The site on thermonuclease posed a problem of mixed chemistry. Its strands offered exposed backbone groups, small polar side chains and a tyrosine ring, while the surrounding helices and loops carried long, flexible arginines. Water solvates much of such a surface well, so a binder has to compensate for the water it displaces.

Target sequence: MKHTLYTYKAIVTSVYDGDTCTVDIDLGLHTWVRGEKIRLSRINAPELRRSERPEGLKSRDFLREQISGKEITIETIKDKKGKYGRYLGEIWIKNEKGKEINVNDLLVKRGFAVYKEY

Starting design, a 73-residue minibinder: QPPKKYNYDQMIDAMVTAVDQGLLSEDAEDMFINPDIPENELYSEDEIIAKFRKEGFSDEEIDLFMEMLRALQ

A model of the two together, with the target as the first chain:
């Protein structure tokens, strides 16, 4: 995995839906930022409301299975907070063979999200 | 009697249901993700109310949310 200046280890503390989660970020030097909201960049997961709810719950449950309570690598694309205090990010995990997997892409590959149009 | 406590998923269900019923706005749902609520912990009503006030929810929004949270249990 190639990293930019905005790459951090983090622990996932909650998953709201298939493209939004909360992390505690390790900045190094014994410094942590807790409770930061991450929006998975480039993708859209189904909503948890109305007709999308069944697929939204499946997407959330899949993302939780991959990352909840685990140490991950997060790459923030922009150091920018919107009205609701979220960073856009890429999430990376390692599989059992040590291969780095981009979770944003994994969700799309497994049918739990779609890529945003440019 | 011990105070009732709730987890993150119960709070999500309450928020989503309240928005679907028109009791709370979609803006309230967007604000809901801002409080720091680790998903495997339990929270008292007072703790939930404090978290929501810190994030800028009105007393009316909190009352409606808490009524829904209690009702879904």

All structures and effects described here came from a prediction model, and binding was never measured. Each mutant was made from the running best and compared with it. Mutations always refer to the binder.

## Mutant 1: Asp9Val

Asp9Val was predicted to weaken binding greatly. Asp9, in the binder's first helix, had formed a salt bridge with target Arg64, whereas the valine mutant could not be placed reliably on the target. Losing a carboxylate beside an arginine was the likely cost, though valine also suits helices poorly.

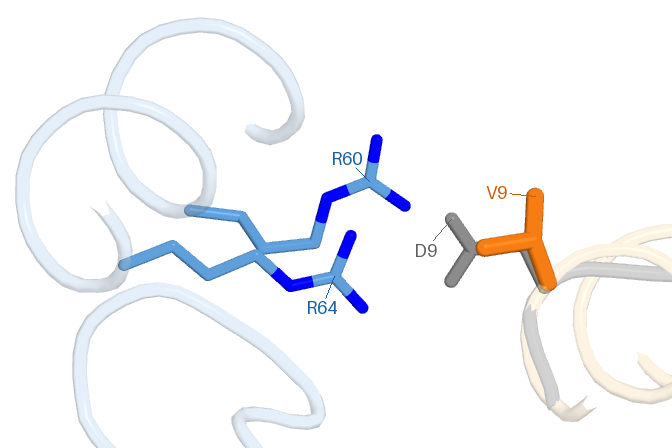
Asp9Val laid onto the earlier pose, with the old side chain in gray, the new one in orange, and target Arg60 and Arg64 in blue. Each close-up shows one of several predicted models, with close polar atoms joined by dashes; the discussion ignores those that don't recur across predictions.

## Mutant 2: Val16Ile

With Val16Ile, predicted binding was essentially unchanged. Both side chains reached from the first helix to rest against target Leu48 and Arg49, although binder Glu26 lost its salt bridge to that arginine in the mutant. The extra carbon found no new partner, and the starting design remained the running best.

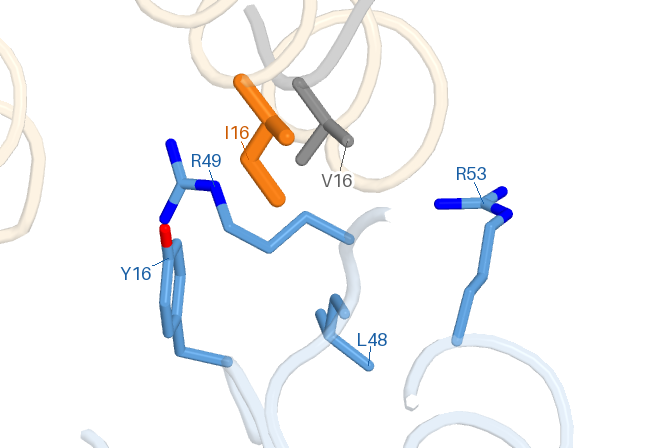
Val16Ile beside target Tyr16, Leu48, Arg49 and Arg53.

## Mutant 3: Ile12Phe

Ile12Phe was strongly disfavored by the calculation. Ile12 had lain against target Tyr16 from the first helix, and with phenylalanine no dependable arrangement of the complex emerged. A larger, rigid ring may not have fitted the space beside the tyrosine.

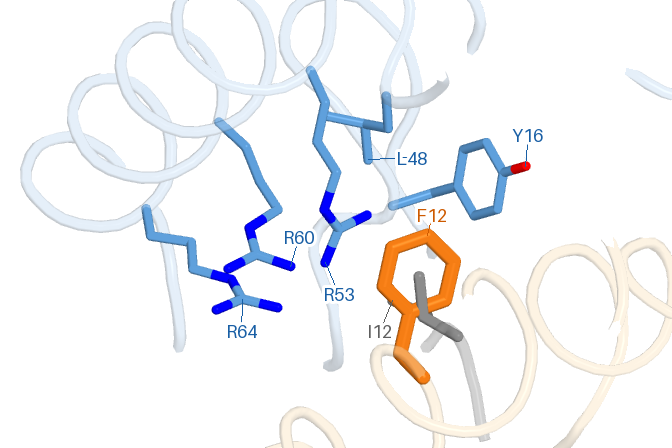
Ile12Phe with target Tyr16, Leu48, Arg53, Arg60 and Arg64.

## Mutant 4: Asp13Asn

Asp13Asn improved predicted binding and became the running best. This first-helix position exchanged its salt bridge with target Arg53 for a hydrogen bond. Elsewhere, binder Asp20 gained a hydrogen bond to the backbone of target Arg50, while binder Glu29 came near the like charge of target Glu47. The neutral amide may have engaged the arginine at a lower cost in shed water.

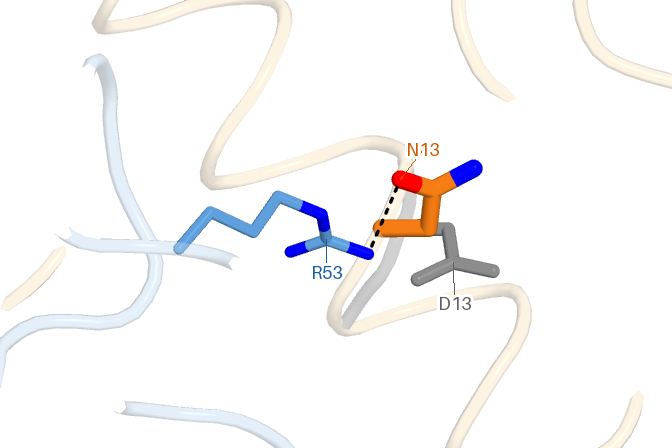
Asp13Asn next to target Arg53.

## Mutant 5: Ile33Val

Predicted binding was reduced by Ile33Val. In the second helix, Ile33 had touched target Tyr16 and Arg86 and made a backbone hydrogen bond to target Lys37. Valine met target Tyr16 and Thr20 instead. The hydrogen bonds from binder Pro35 to target Lys37 and from binder Asp20 to target Arg50 also disappeared, suggesting that the shorter side chain altered how this design sat.

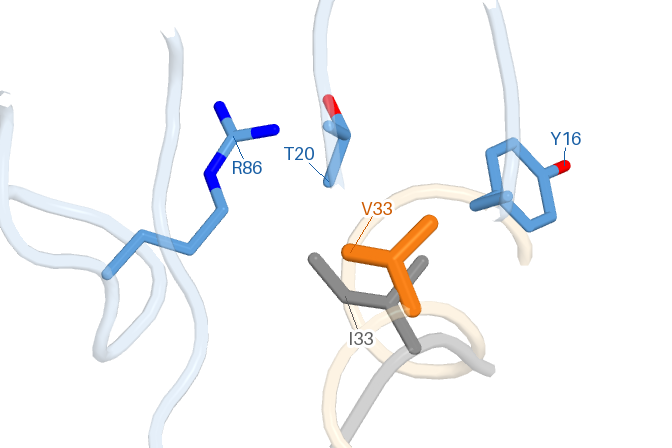
Ile33Val among target Tyr16, Thr20 and Arg86.

## Mutant 6: Glu29Lys

The calculation disfavored Glu29Lys. The second-helix glutamate had hydrogen-bonded to target Tyr16 and formed a salt bridge with target Arg49. Lysine kept neither interaction and put a positive charge near that arginine, which also stopped resting against binder Val19 and Glu26. Repulsion was a plausible cause.

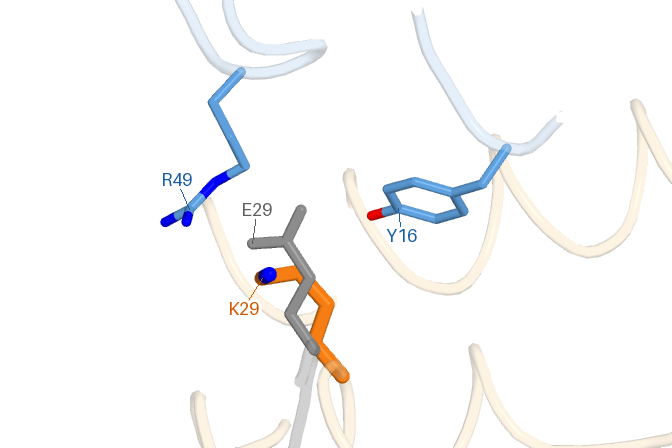
Glu29Lys with target Tyr16 and Arg49.

## Mutant 7: Glu26Gln

Glu26Gln was predicted to destabilize the complex. The salt bridge from this second-helix position to target Arg49 became a hydrogen bond. Binder Asp20 also lost its bond to the backbone of target Arg50, and binder Ile33 left target Arg86. Unlike position 13, this one appeared to need its negative charge.

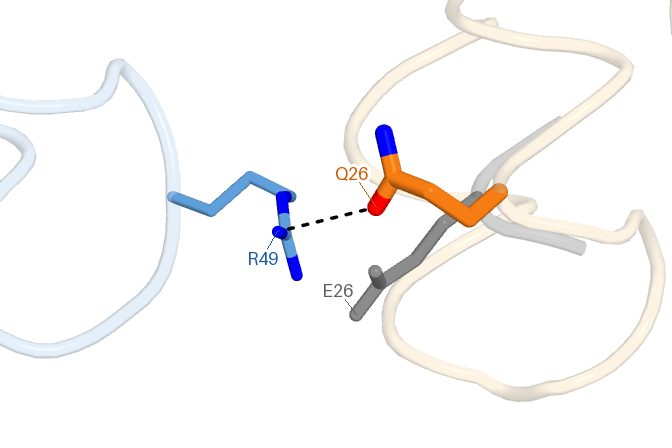
Glu26Gln beside target Arg49.

## Mutant 8: Tyr8Phe

Tyr8Phe sharply reduced predicted binding. The first-helix ring still lay against target Ser14 and Tyr16 and now also reached target Val15, while binder Ile33 gained contact with target Lys37. These contacts did not explain the loss. The tyrosine hydroxyl seemed to matter, although no hydrogen bond to the target had been seen for it.

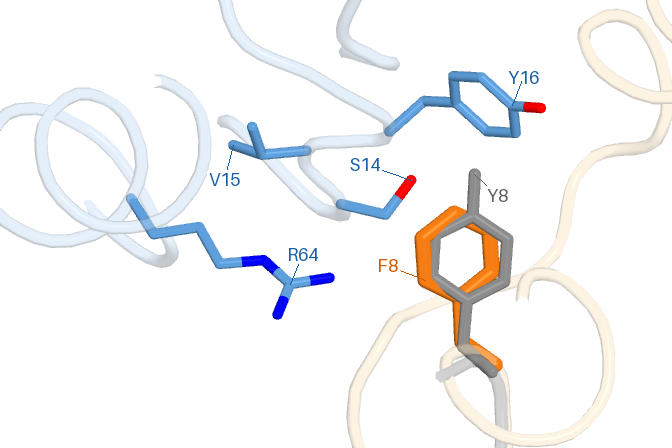
Tyr8Phe near target Ser14, Val15, Tyr16 and Arg64.

## Mutant 9: Tyr8Gln/Asn13Ala/Asp20Phe/Glu39Ala

Tyr8Gln/Asn13Ala/Asp20Phe/Glu39Ala was predicted to destabilize the complex severely, and the binder's placement became uncertain. The first helix gave up the ring against target Ser14 and Tyr16, the amide bonded to target Arg53, and the carboxylate paired with target Arg49 and Arg50. Loop position 39 lost the side chain that engaged target Val15, Arg64 and Ser68. With so much removed together, no single mutation could be blamed.

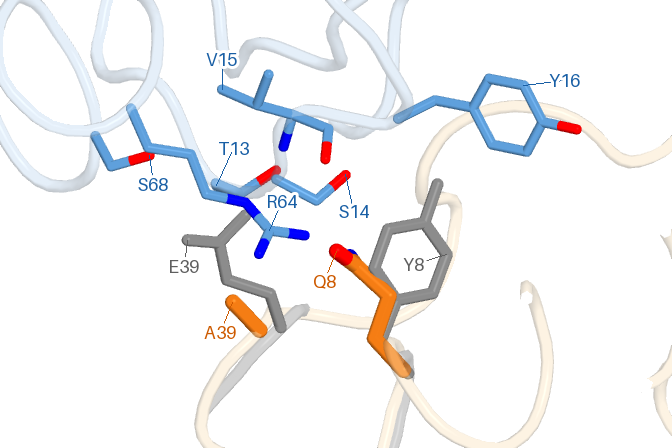
Glu39Ala and Tyr8Gln laid onto the earlier pose, with target Thr13, Ser14, Val15, Tyr16, Arg64 and Ser68.

## Mutant 10: Glu39Arg

Predicted binding was greatly reduced with Glu39Arg. Binder Glu39 had paired its backbone with that of target Thr13, formed a salt bridge with target Arg64, and hydrogen-bonded to target Ser68 and the backbone of target Val15. The mutant gave no trustworthy bound structure. A long, positive hydrogen-bond donor probably suited neither the space nor the neighboring arginine.

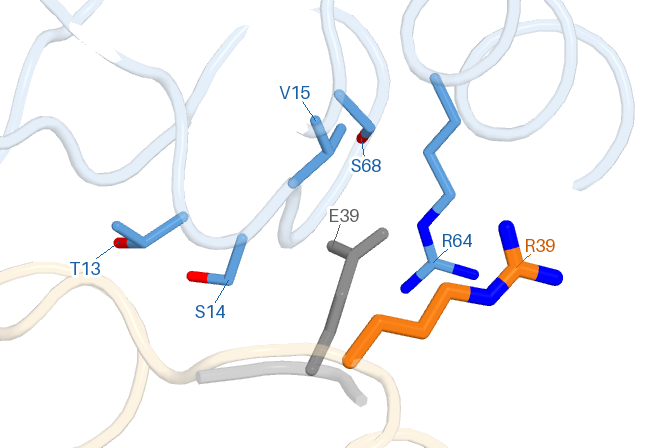
Glu39Arg superimposed on the earlier pose, near target Thr13, Ser14, Val15, Arg64 and Ser68.

## Mutant 11: Glu26Lys

Glu26Lys was predicted to weaken binding. Where glutamate had paired with target Arg49, lysine found no lasting partner. Binder Val19 also lost touch with that arginine, and binder Asp20 lost its bond to the backbone of target Arg50. Together with the glutamine result, this pointed to a preference for an acid at position 26.

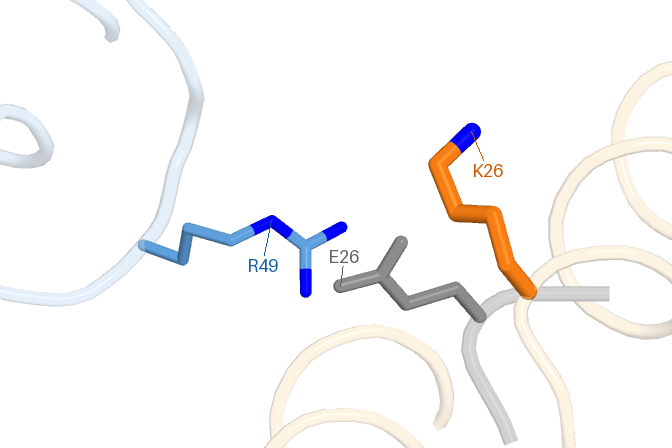
Glu26Lys beside target Arg49.

## Mutant 12: Asp9Glu

Asp9Glu was disfavored by the calculation. In the running best, Asp9 formed salt bridges with target Arg60 and Arg64, and glutamate preserved them. Binder Glu26 gained a salt bridge to target Arg50, but binder Glu39 no longer nestled against target Arg64. Charge alone seemed insufficient here, perhaps because the longer side chain disturbed an arginine shared with the binder's loop.

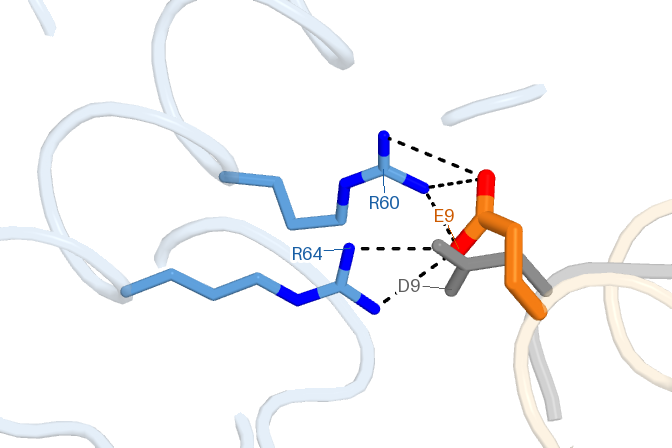
Asp9Glu with target Arg60 and Arg64.

## Mutant 13: Val16Asp

Val16Asp was predicted to weaken binding severely. Val16 had leaned on target Arg49, and the aspartate mutant could not be positioned with confidence. Nearby arginines were not enough to make an acid welcome. Since isoleucine had been tolerated, the cost may have come from partly burying a charge.

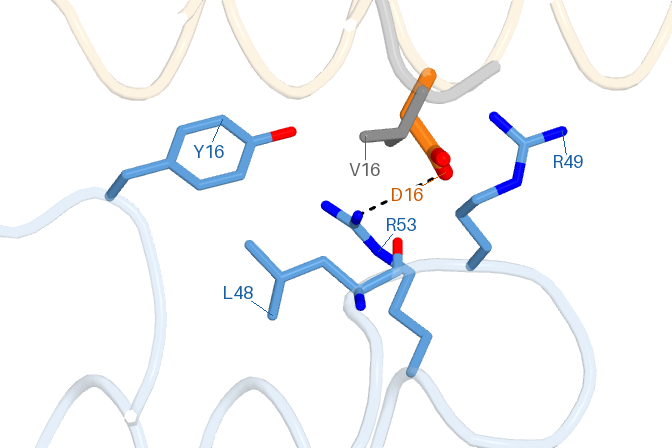
Val16Asp among target Tyr16, Leu48, Arg49 and Arg53.

## Mutant 14: Glu39Asp

Glu39Asp reduced predicted binding. Aspartate retained the hydrogen bonds to target Thr13, Val15 and Ser68 and the salt bridge with target Arg64, but no longer lay against that arginine. Being one methylene shorter, it may have reached the same partners with poorer geometry.

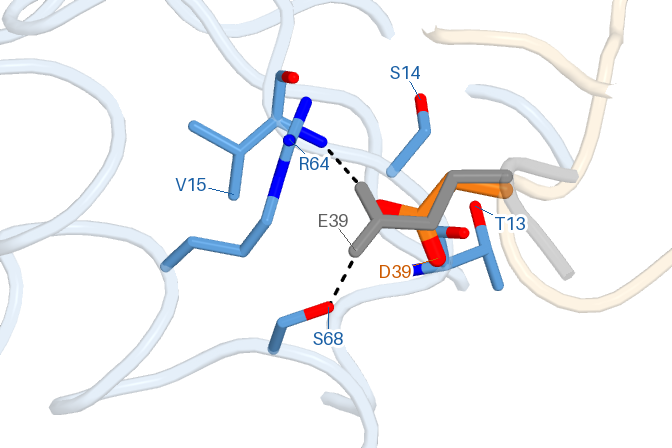
Glu39Asp with target Thr13, Ser14, Val15, Arg64 and Ser68.

## Mutant 15: Glu39Gln

With Glu39Gln, the complex was predicted to be destabilized. Glutamine kept the reach and hydrogen-bond partners of glutamate, but the salt bridge with target Arg64 became a hydrogen bond. Binder Ile33 gained contact with target Lys37, and binder Glu29 moved clear of target Glu47, without offsetting the loss. The substitutions at position 39 together suggested that both length and negative charge mattered.

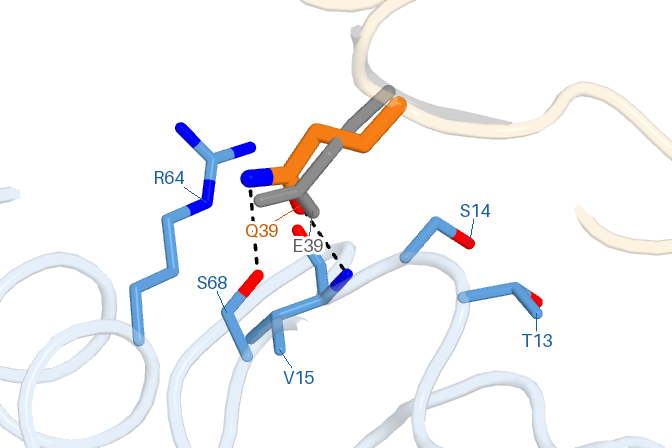
Glu39Gln with target Thr13, Ser14, Val15, Arg64 and Ser68.

## Mutant 16: Pro35Val

Pro35Val was favored by the calculation and joined Asp13Asn in the running best. This loop residue made a backbone hydrogen bond to target Lys37 both before and after, so the contacts offered no explanation. Releasing the constraint of the proline ring may have let the loop settle more comfortably.

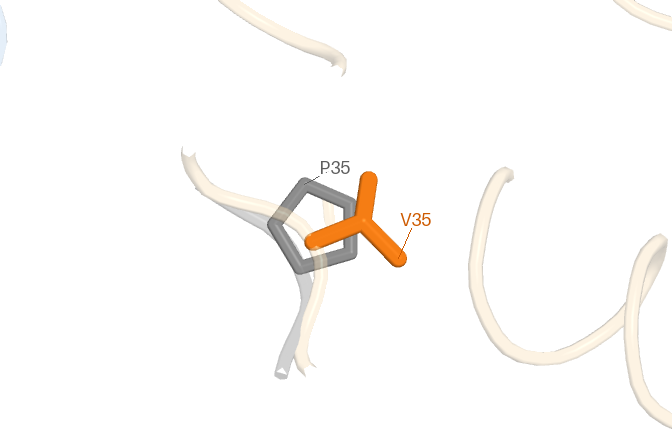
Pro35Val, with no target residue near enough to be drawn.

## Mutant 17: Val16Asn/Asp30Gln/Asp36Tyr/Ser44Thr

Val16Asn/Asp30Gln/Asp36Tyr/Ser44Thr was predicted to strengthen binding, and all four mutations were carried forward. Where Val16 had touched target Arg49, Asn16 hydrogen-bonded to target Tyr16 and Arg53 and rested against target Leu48. In the second helix, Gln30 stayed against target Tyr84 and kept its backbone bond to target Arg86, while the salt bridge to that arginine became a hydrogen bond.

In the loop, Asp36 had only grazed target Lys37, whereas Tyr36 lay over target Thr22 and Gly35 and hydrogen-bonded to target Asp24. Position 44 had no persistent contact in either form. Among other shifts, binder Asn34 gained a hydrogen bond to target Arg86, and binder Glu29 drew away from target Glu47. Wider coverage and uncharged hydrogen-bonding groups plausibly helped, but none of these mutations was tested alone.

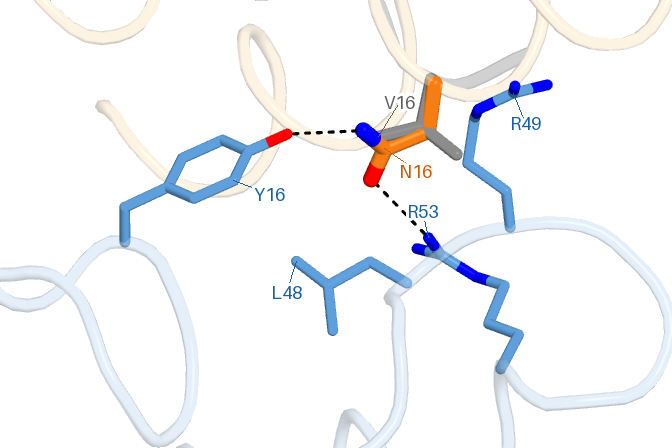
Val16Asn among target Tyr16, Leu48, Arg49 and Arg53.

## Mutant 18: Ile33Val

Repeated on the new running best, Ile33Val left predicted binding about unchanged and was not kept. This time valine preserved the isoleucine's contacts with target Tyr16 and Arg86, although binder Glu29 lost its hydrogen bond to that tyrosine. The contrast with mutant 5 suggested that the cost of a smaller side chain depended on its neighbors.

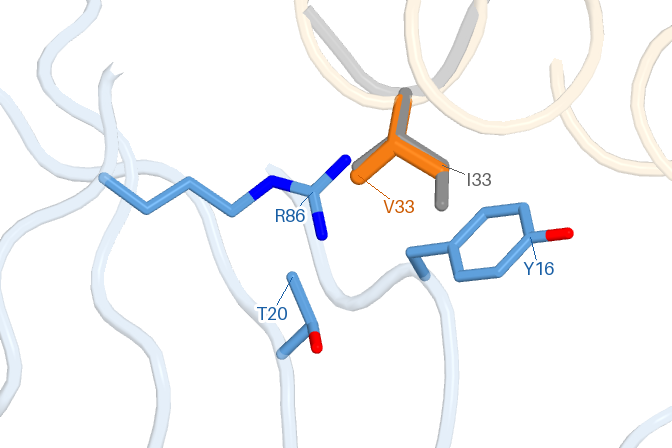
Ile33Val with target Tyr16, Thr20 and Arg86.

## Mutant 19: Glu29Pro

Glu29Pro was neither clearly favored nor disfavored by the calculation, so glutamate stayed. Proline only brushed target Tyr16, giving up the hydrogen bond to it and the salt bridge with target Arg49. Binder Asn16 and Asn34 also lost hydrogen bonds to target Arg53 and Arg86, respectively. New contacts from binder Asp20 and Glu26 to target Arg50, and from binder Ile33 to target Thr20, may have compensated.

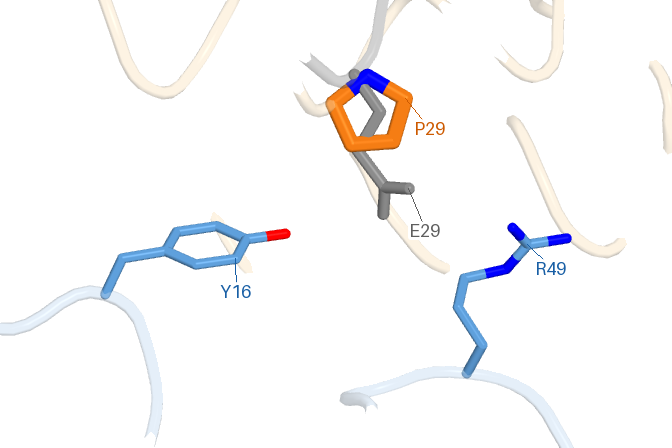
Glu29Pro beside target Tyr16 and Arg49.

## The overall best design

Mutant 17 was the overall best, with predicted binding greatly improved over the start and a confidently modelled interface. It carried Asp13Asn/Val16Asn/Asp30Gln/Pro35Val/Asp36Tyr/Ser44Thr.

Final sequence: QPPKKYNYDQMINAMNTAVDQGLLSEDAEQMFINVYIPENELYTEDEIIAKFRKEGFSDEEIDLFMEMLRALQ

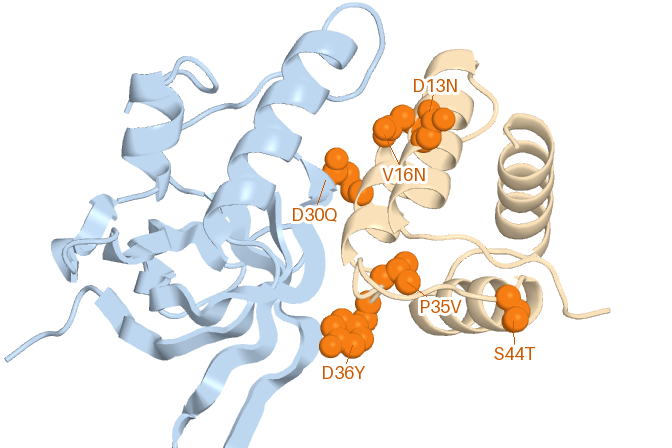
The whole final complex, with the target in pale blue, the binder in pale orange and side chains that differ from the start as orange spheres.

## What the target wanted from a binder

The predictions favored precisely placed acids facing the target's arginines. Binder Glu39, reaching target Arg64, Ser68 and the adjacent strand, was preferred to shorter, neutral or positive replacements. Binder Asp9, facing target Arg60 and Arg64, was preferred even to glutamate, and binder Glu26 was favored over an amide beside target Arg49. Around target Tyr16, the calculation favored tyrosine at binder position 8 and a branched aliphatic side chain at 12 and 33, with isoleucine the safer choice.

Not every arginine called for an acid. Asparagine was favored at binder position 13, opposite target Arg53, and position 16 accommodated valine, isoleucine or asparagine. In the binder's loop, valine was preferred to proline at 35. Binder Asn16, Gln30, Tyr36 and Thr44 were supported only as a set.

The predictions argued against positive charges at binder positions 26, 29 and 39, although the acid at 29 was dispensable in the final design. They also weighed heavily against valine at 9, aspartate at 16, a bulky ring at 12, and removing the hydroxyl of Tyr8.